Designing a minibinder against Peptidase M35 from Caballeronia

Target, Peptidase M35: MPEENWVEVGTATTNRIPDSNVDIFLDLNASPICPNMTDAEFRKSVLKLTADANAMVQRRLSELSRWAVIDKERVQTWFGASDESIKARLIDGLTKLSKVLAELAPKNFIRSSLDTDRATGCTPNLKNLAGEVAHVCGPDTATHTISISPNFCALPERSAGKLDSKQLTIVHEATHFYDTFGSLDHAYTQFNTRRLAQSNPELAIANADSLAWYVLCTD

Starting binder: GILNIHIHRDNPDEPLDEIELGSIVRRLEVRYGKKPEEVEVTFFYKNGSIKTMTQEELEALLLL

Co-folded model of the target and the binder:
Amino acid sequence: MPEENWVEVGTATTNRIPDSNVDIFLDLNASPICPNMTDAEFRKSVLKLTADANAMVQRRLSELSRWAVIDKERVQTWFGASDESIKARLIDGLTKLSKVLAELAPKNFIRSSLDTDRATGCTPNLKNLAGEVAHVCGPDTATHTISISPNFCALPERSAGKLDSKQLTIVHEATHFYDTFGSLDHAYTQFNTRRLAQSNPELAIANADSLAWYVLCTD
Amino acid sequence: GILNIHIHRDNPDEPLDEIELGSIVRRLEVRYGKKPEEVEVTFFYKNGSIKTMTQEELEALLLL
């Protein structure tokens, strides 16, 4: 099984004293979420990127409804198949994804920190920590929180050609939520996701980057 | 029981990112199955001062 982009570690400390259930100790610093912009600029940017990504989700949903040759070819490119089963799975997941993306607000984007991640039980996979740009916990369908690492801050806002971006990351992370696609991380990058489609369509349809590139590609 | 959230900060005069704090508190509510009236947020500052949010302040925080 490919590794999740998140790991649930430990429970928060529980206090069994009858009048107190849990004491949580957090160290909250006043630094900006991204060092290269204000928090207001950050929030404005991610909300715009999310709204534009959702417009692309709606475009893909229209294409799936139309189901013309060119639409089938796009699905074939990213997922390695274009049968009615994959069409139905994409329509279902993209409809759910669109709902989640439409509801994202500034509160859904917090910084990743050791204290916060441990307290909330949503930490990045330690094997990938140095390269992480963001993470979510798939089961977190109540808050839909996206935890932002410093590496996210250096990404371009939108993909140019084959490059990763903040926008791609937001879509990628949102597909992990169990009330969208519940996707996993079988392959990263445009190159590897296209190879995954050719070698293993069953994994491609469950792959976060495959879904994100399908949504956001212009051709 | 009460979910007691203790926030450690250096300086009481520094601005507080209420959006991020509210997000963290809401995630803790969900994780521990608590309602806002079952949550208490207390700030502990490096100079030794302590401030507990009122329930009204907490509910306002959670609406951000």

Every structure here is computed, and every verdict on binding comes from a predicted interface score rather than a measurement.

1. Problem: What does H8M do in the binder's first strand? Solution: The design is superior by the score and becomes the parent sequence. H8 rests against target F25, whereas M8 reaches target W6, L26 and D27, keeping the backbone hydrogen bonds to target L26 and L28. A flexible, nonpolar side chain may fit this surface better than a polar ring.

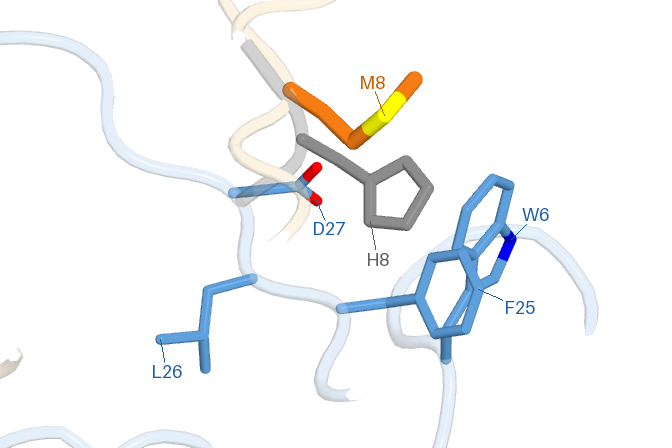
H8M beside target W6, F25, L26 and D27, with the old side chain gray, the new one orange and target residues blue. Only one of the repeated predictions is pictured each time, with dashes for its possible hydrogen bonds; the text counts only contacts that most of the models share.

2. Problem: How does L16Y fare in a binder loop? Solution: By the score, it is inferior to the parent sequence. L16 only grazes target L28, and Y16 finds no lasting partner. The larger ring adds no packing, though so small a contact change hardly explains the decline.

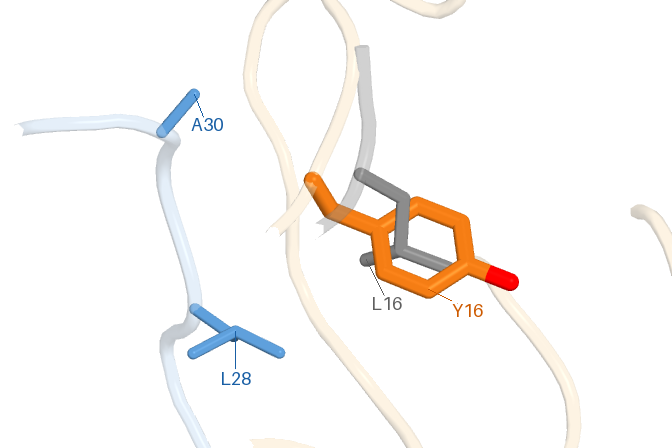
L16Y with target L28 and A30.

3. Problem: What comes of I5V in the first strand? Solution: The design is level with the parent sequence, which stays. Both isoleucine and valine merely brush target I24, so removing one carbon presumably takes away little.

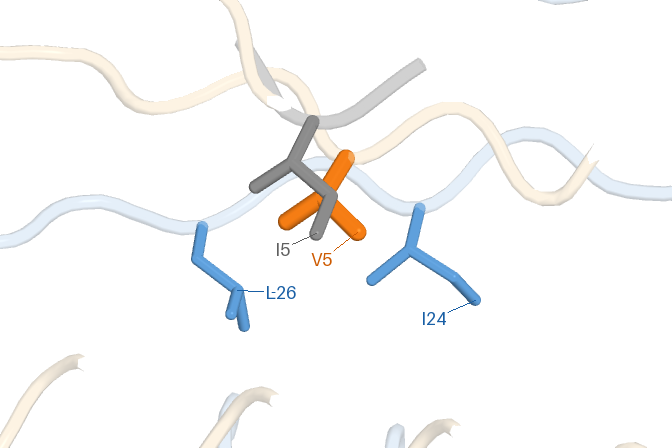
I5V with target I24 and L26.

4. Problem: What happens with E20M in the binder's helix? Solution: This design is inferior by the score. E20 forms a salt bridge with target R111. M20 lies against target I33, I110 and R111, but cannot pair with the charge. The added packing seems a poor trade for a polar interaction with that arginine.

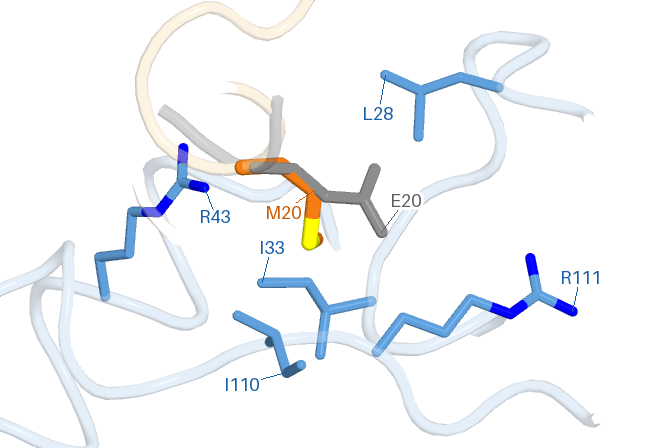
E20M among target L28, I33, R43, I110 and R111.

5. Problem: How do R9Y, in the first strand, and R26H, in the helix, work together? Solution: The pair is far inferior by the score. R9 donates a hydrogen bond to the backbone of target L28, while Y9 just leans on that residue. H26 sits more firmly against target T143 than R26 does. The missing hydrogen bond is a plausible cost, but this design cannot separate the two substitutions.

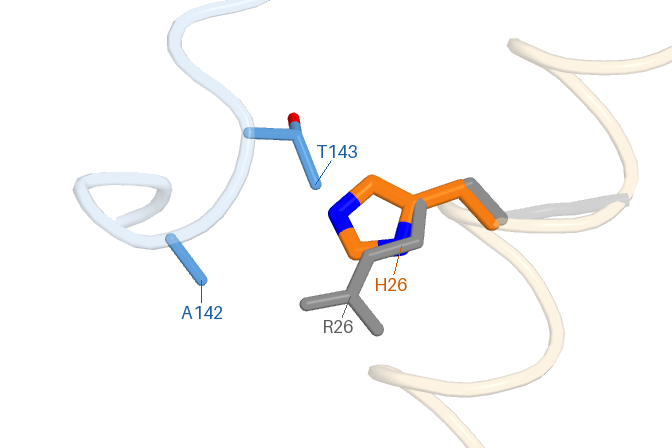
R26H with target A142 and T143.

6. Problem: What about L16I in the loop with E20Q in the helix? Solution: The score is essentially unchanged, and neither is kept. I16 skims target L28, as leucine does. Q20 gives up the salt bridge, but hydrogen-bonds to the backbone of target R111 and contacts target I33 and I110. Set beside E20M, this suggests that a polar link to R111 matters more than the charge itself, assuming L16I contributes little.

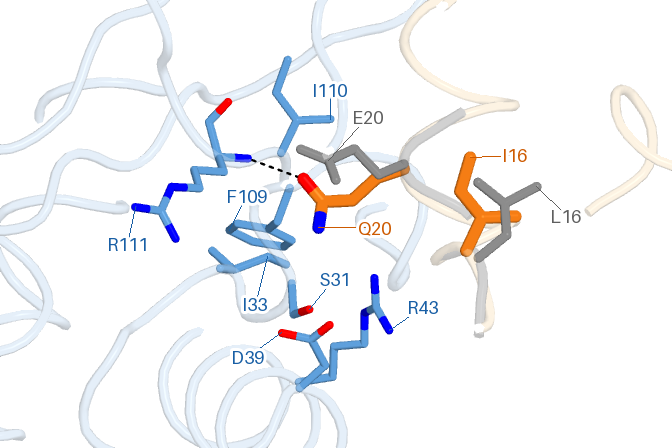
E20Q and L16I with target S31, I33, D39, R43, F109, I110 and R111.

7. Problem: Where does combining E20M with R31K, further along the helix, lead? Solution: The result is far inferior to the parent sequence. M20 again lacks the salt bridge to target R111. R31 pairs with target E8, hydrogen-bonds to the backbone of target R118 and A119, and lies along target A119 to G121. K31 keeps only the A119 bond and contact with T120. The drop exceeds that of E20M alone, so lysine probably adds a penalty here, although the lost contacts need not be its cause.

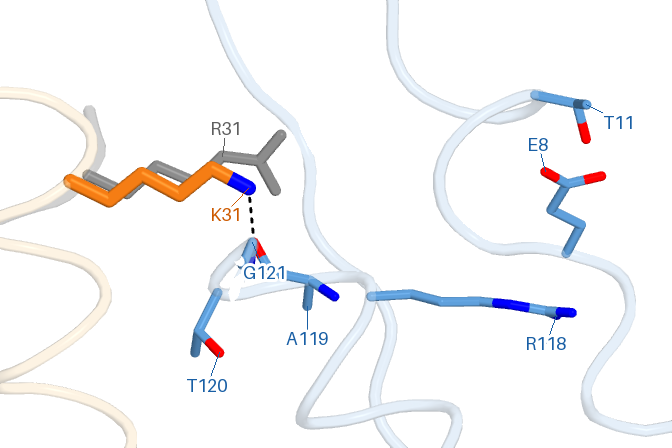
R31K with target E8, T11, R118, A119, T120 and G121.

8. Problem: What is the effect of N4Q in the first strand plus Y32F in the helix? Solution: Together they are inferior by the score. Like N4, Q4 pairs its backbone with target V22 and I24 and touches target D23. Like Y32, F32 nestles against target V22 and I24. The contacts offer no explanation, and neither substitution can be singled out.

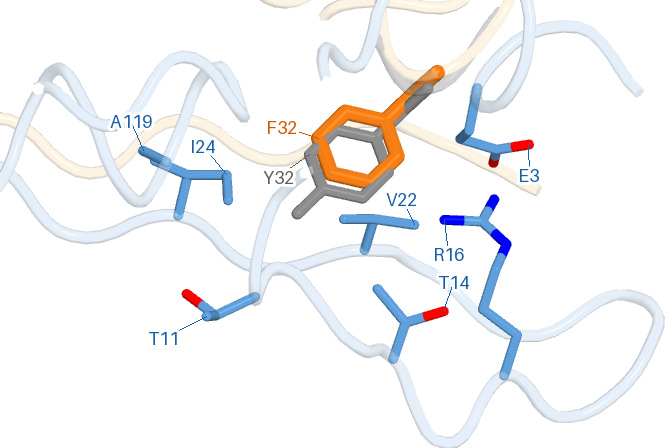
Y32F with target E3, T11, T14, R16, V22, I24 and A119.

9. Problem: How does L3H play out near the start of the first strand? Solution: It is far inferior by the score. L3 covers target V22, and with histidine the binder can no longer be placed reliably on the target. A polar ring is probably a poor partner for valine's methyl groups.

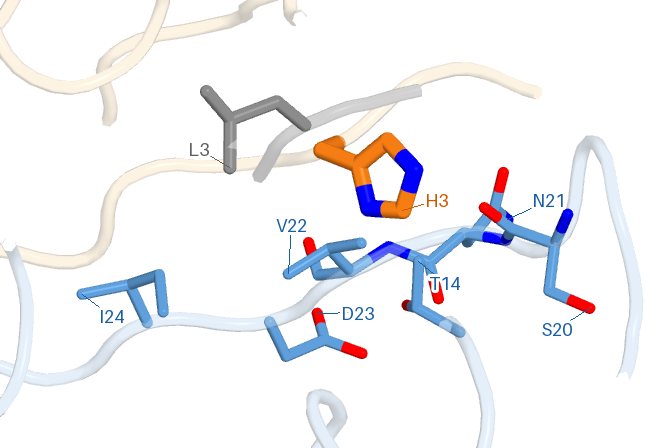
L3H overlaid on the parent's pose, with target T14, S20, N21, V22, D23 and I24.

10. Problem: What follows from R9E in the first strand with Y32F in the helix? Solution: The score rates this design far inferior, and its predicted position is uncertain. In the parent sequence, R9 bonds to the backbone of target L28, and Y32 meets target V22 and I24. Glutamate's side chain cannot donate such a hydrogen bond. F32 holds its contacts in design 8, so suspicion leans toward R9E, without proof.

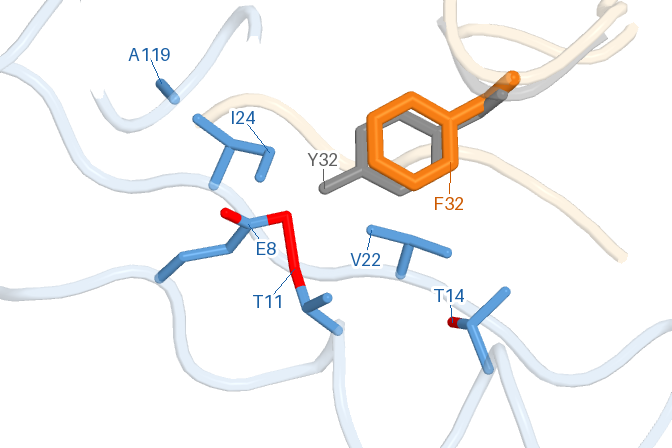
Y32F overlaid on the parent's pose, with target E8, T11, T14, V22, I24 and A119.

11. Problem: What do I5L in the first strand and R31E in the helix bring? Solution: The design is superior by the score, and both substitutions enter the parent sequence. Where I5 only brushes target I24, L5 settles against target I24 and L26, perhaps because leucine branches further from the backbone. E31 retains contact with target T120 and G121 but loses arginine's salt bridge and hydrogen bonds, so those are dispensable in this combination. Better strand packing could explain the gain, but neither substitution is tested alone.

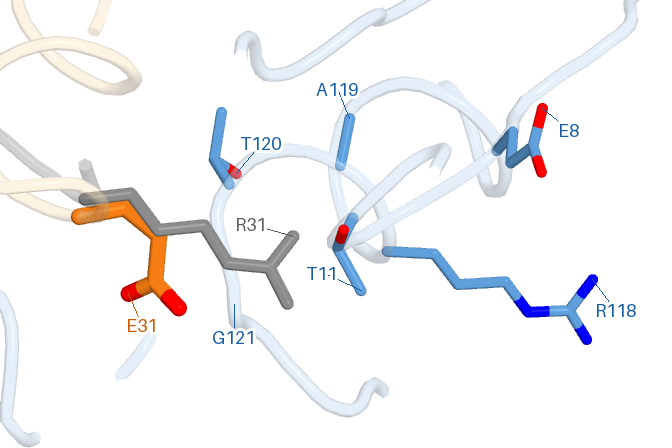
R31E with target E8, T11, R118, A119, T120 and G121.

12. Problem: How does R9F, in the first strand, compare with the parent sequence? Solution: It is far inferior by the score, with no dependable binding pose. Phenylalanine's ring cannot replace the hydrogen bond from R9 to the backbone of target L28. This single substitution shows that position 9 is sensitive, consistent with the designs carrying tyrosine or glutamate there.

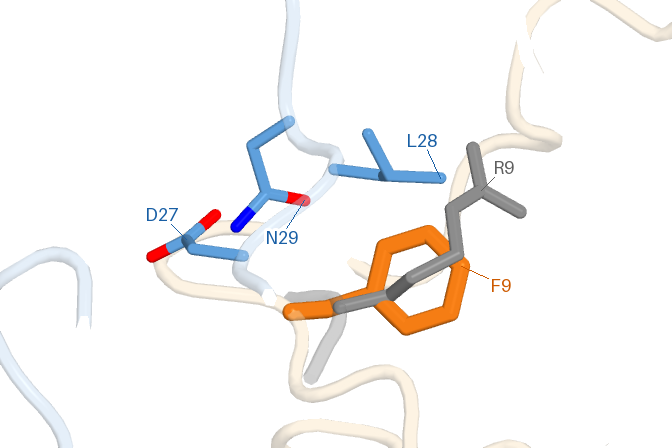
R9F overlaid on the parent's pose, with target D27, L28 and N29.

13. Problem: What happens when the helix takes E20P and R26E? Solution: The pair is far inferior by the score, and the prediction settles on no clear arrangement. In the parent sequence, E20 contacts target I110 and holds target R111 through a salt bridge and a bond to its backbone. Proline offers neither polar link and can distort a helix. R26 now lies against the like-charged target K107, so glutamate looks reasonable there, but any benefit is hidden.

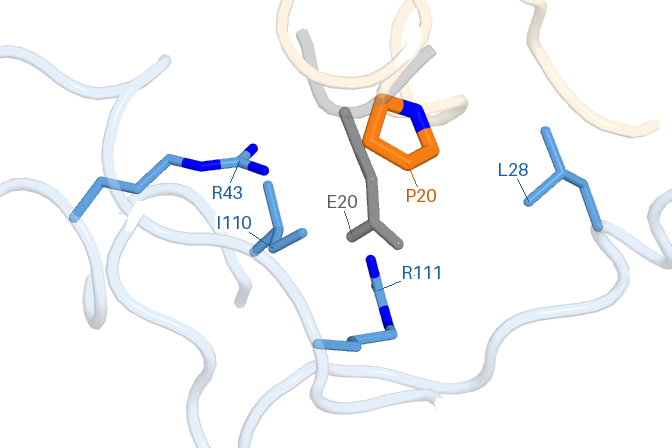
E20P overlaid on the parent's pose, with target L28, R43, I110 and R111.

14. Problem: How do I7L in the first strand and D17S in the loop perform? Solution: By the score they are far inferior, leaving the binder's placement in doubt. I7 rests on target L28. D17, although close to the like-charged target D39, forms salt bridges with target R43 and R111. Serine cannot make those bridges, and leucine favors strands less than isoleucine does. Either could be responsible.

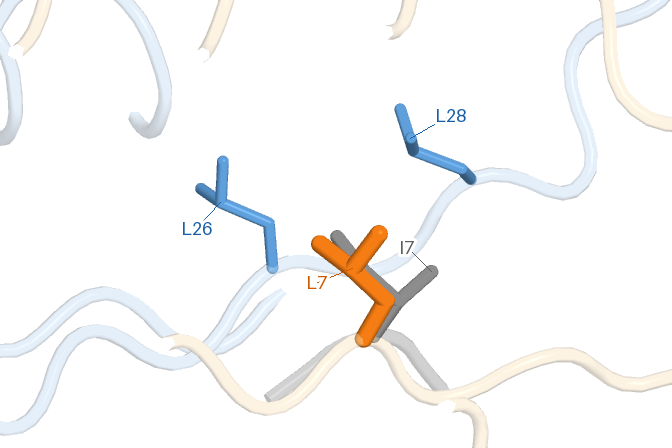
I7L overlaid on the parent's pose, with target L26 and L28.

15. Problem: What results from L28M and Y32E in the helix? Solution: This design is far inferior by the score and yields no trustworthy model of the complex. Binder L28 sits against target I24, A119 and T120, while Y32 covers target V22 and I24. A negative charge on this largely nonpolar patch is a likely cost, though methionine's different shape may also contribute.

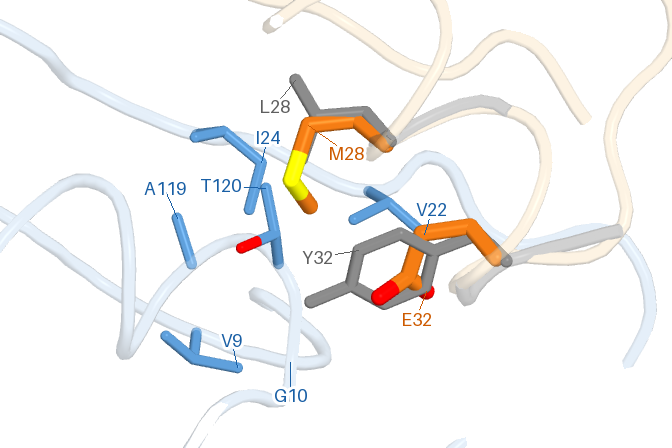
Y32E and L28M overlaid on the parent's pose, with target V9, G10, V22, I24, A119 and T120.

The best design overall is design 11, carrying I5L, H8M and R31E. It is far superior to the starting binder by the score, and its interface is predicted with confidence.

Final binder: GILNLHIMRDNPDEPLDEIELGSIVRRLEVEYGKKPEEVEVTFFYKNGSIKTMTQEELEALLLL

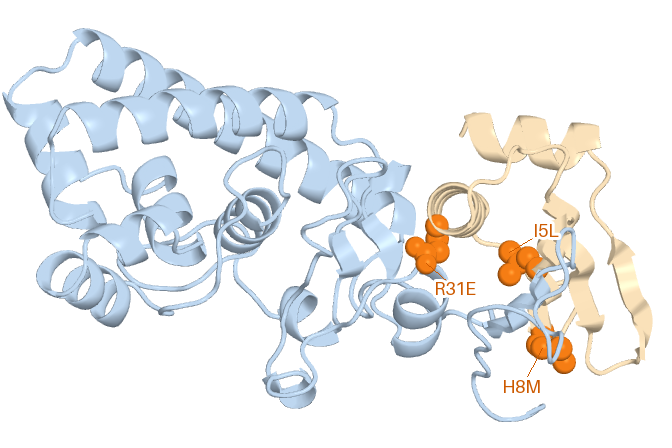
The final complex, with the target pale blue, the binder pale orange and side chains that differ from the start as orange spheres.

What does this target want from a binder? The predictions favor a strand whose backbone pairs with target V22, I24, L26 and L28, with nonpolar side chains at binder positions 3, 5, 7 and 8. Methionine at 8 helps on its own, while leucine at 5 is supported only alongside glutamate at 31. Arginine at 9, bonding to the backbone of target L28, is preferred over every replacement tried.

In the loop and helix, the favored design keeps binder D17 facing target R43 and R111, and a polar residue at position 20, glutamate or possibly glutamine, engaging R111. Binder L28 and Y32 cover the patch formed by target V22, I24, A119 and T120.

The predictions argue against histidine at binder position 3, phenylalanine at 9, tyrosine at 16 and methionine at 20. Tyrosine or glutamate at 9, serine at 17, proline at 20, lysine at 31 and glutamate at 32 also look risky, though that evidence comes only from paired substitutions.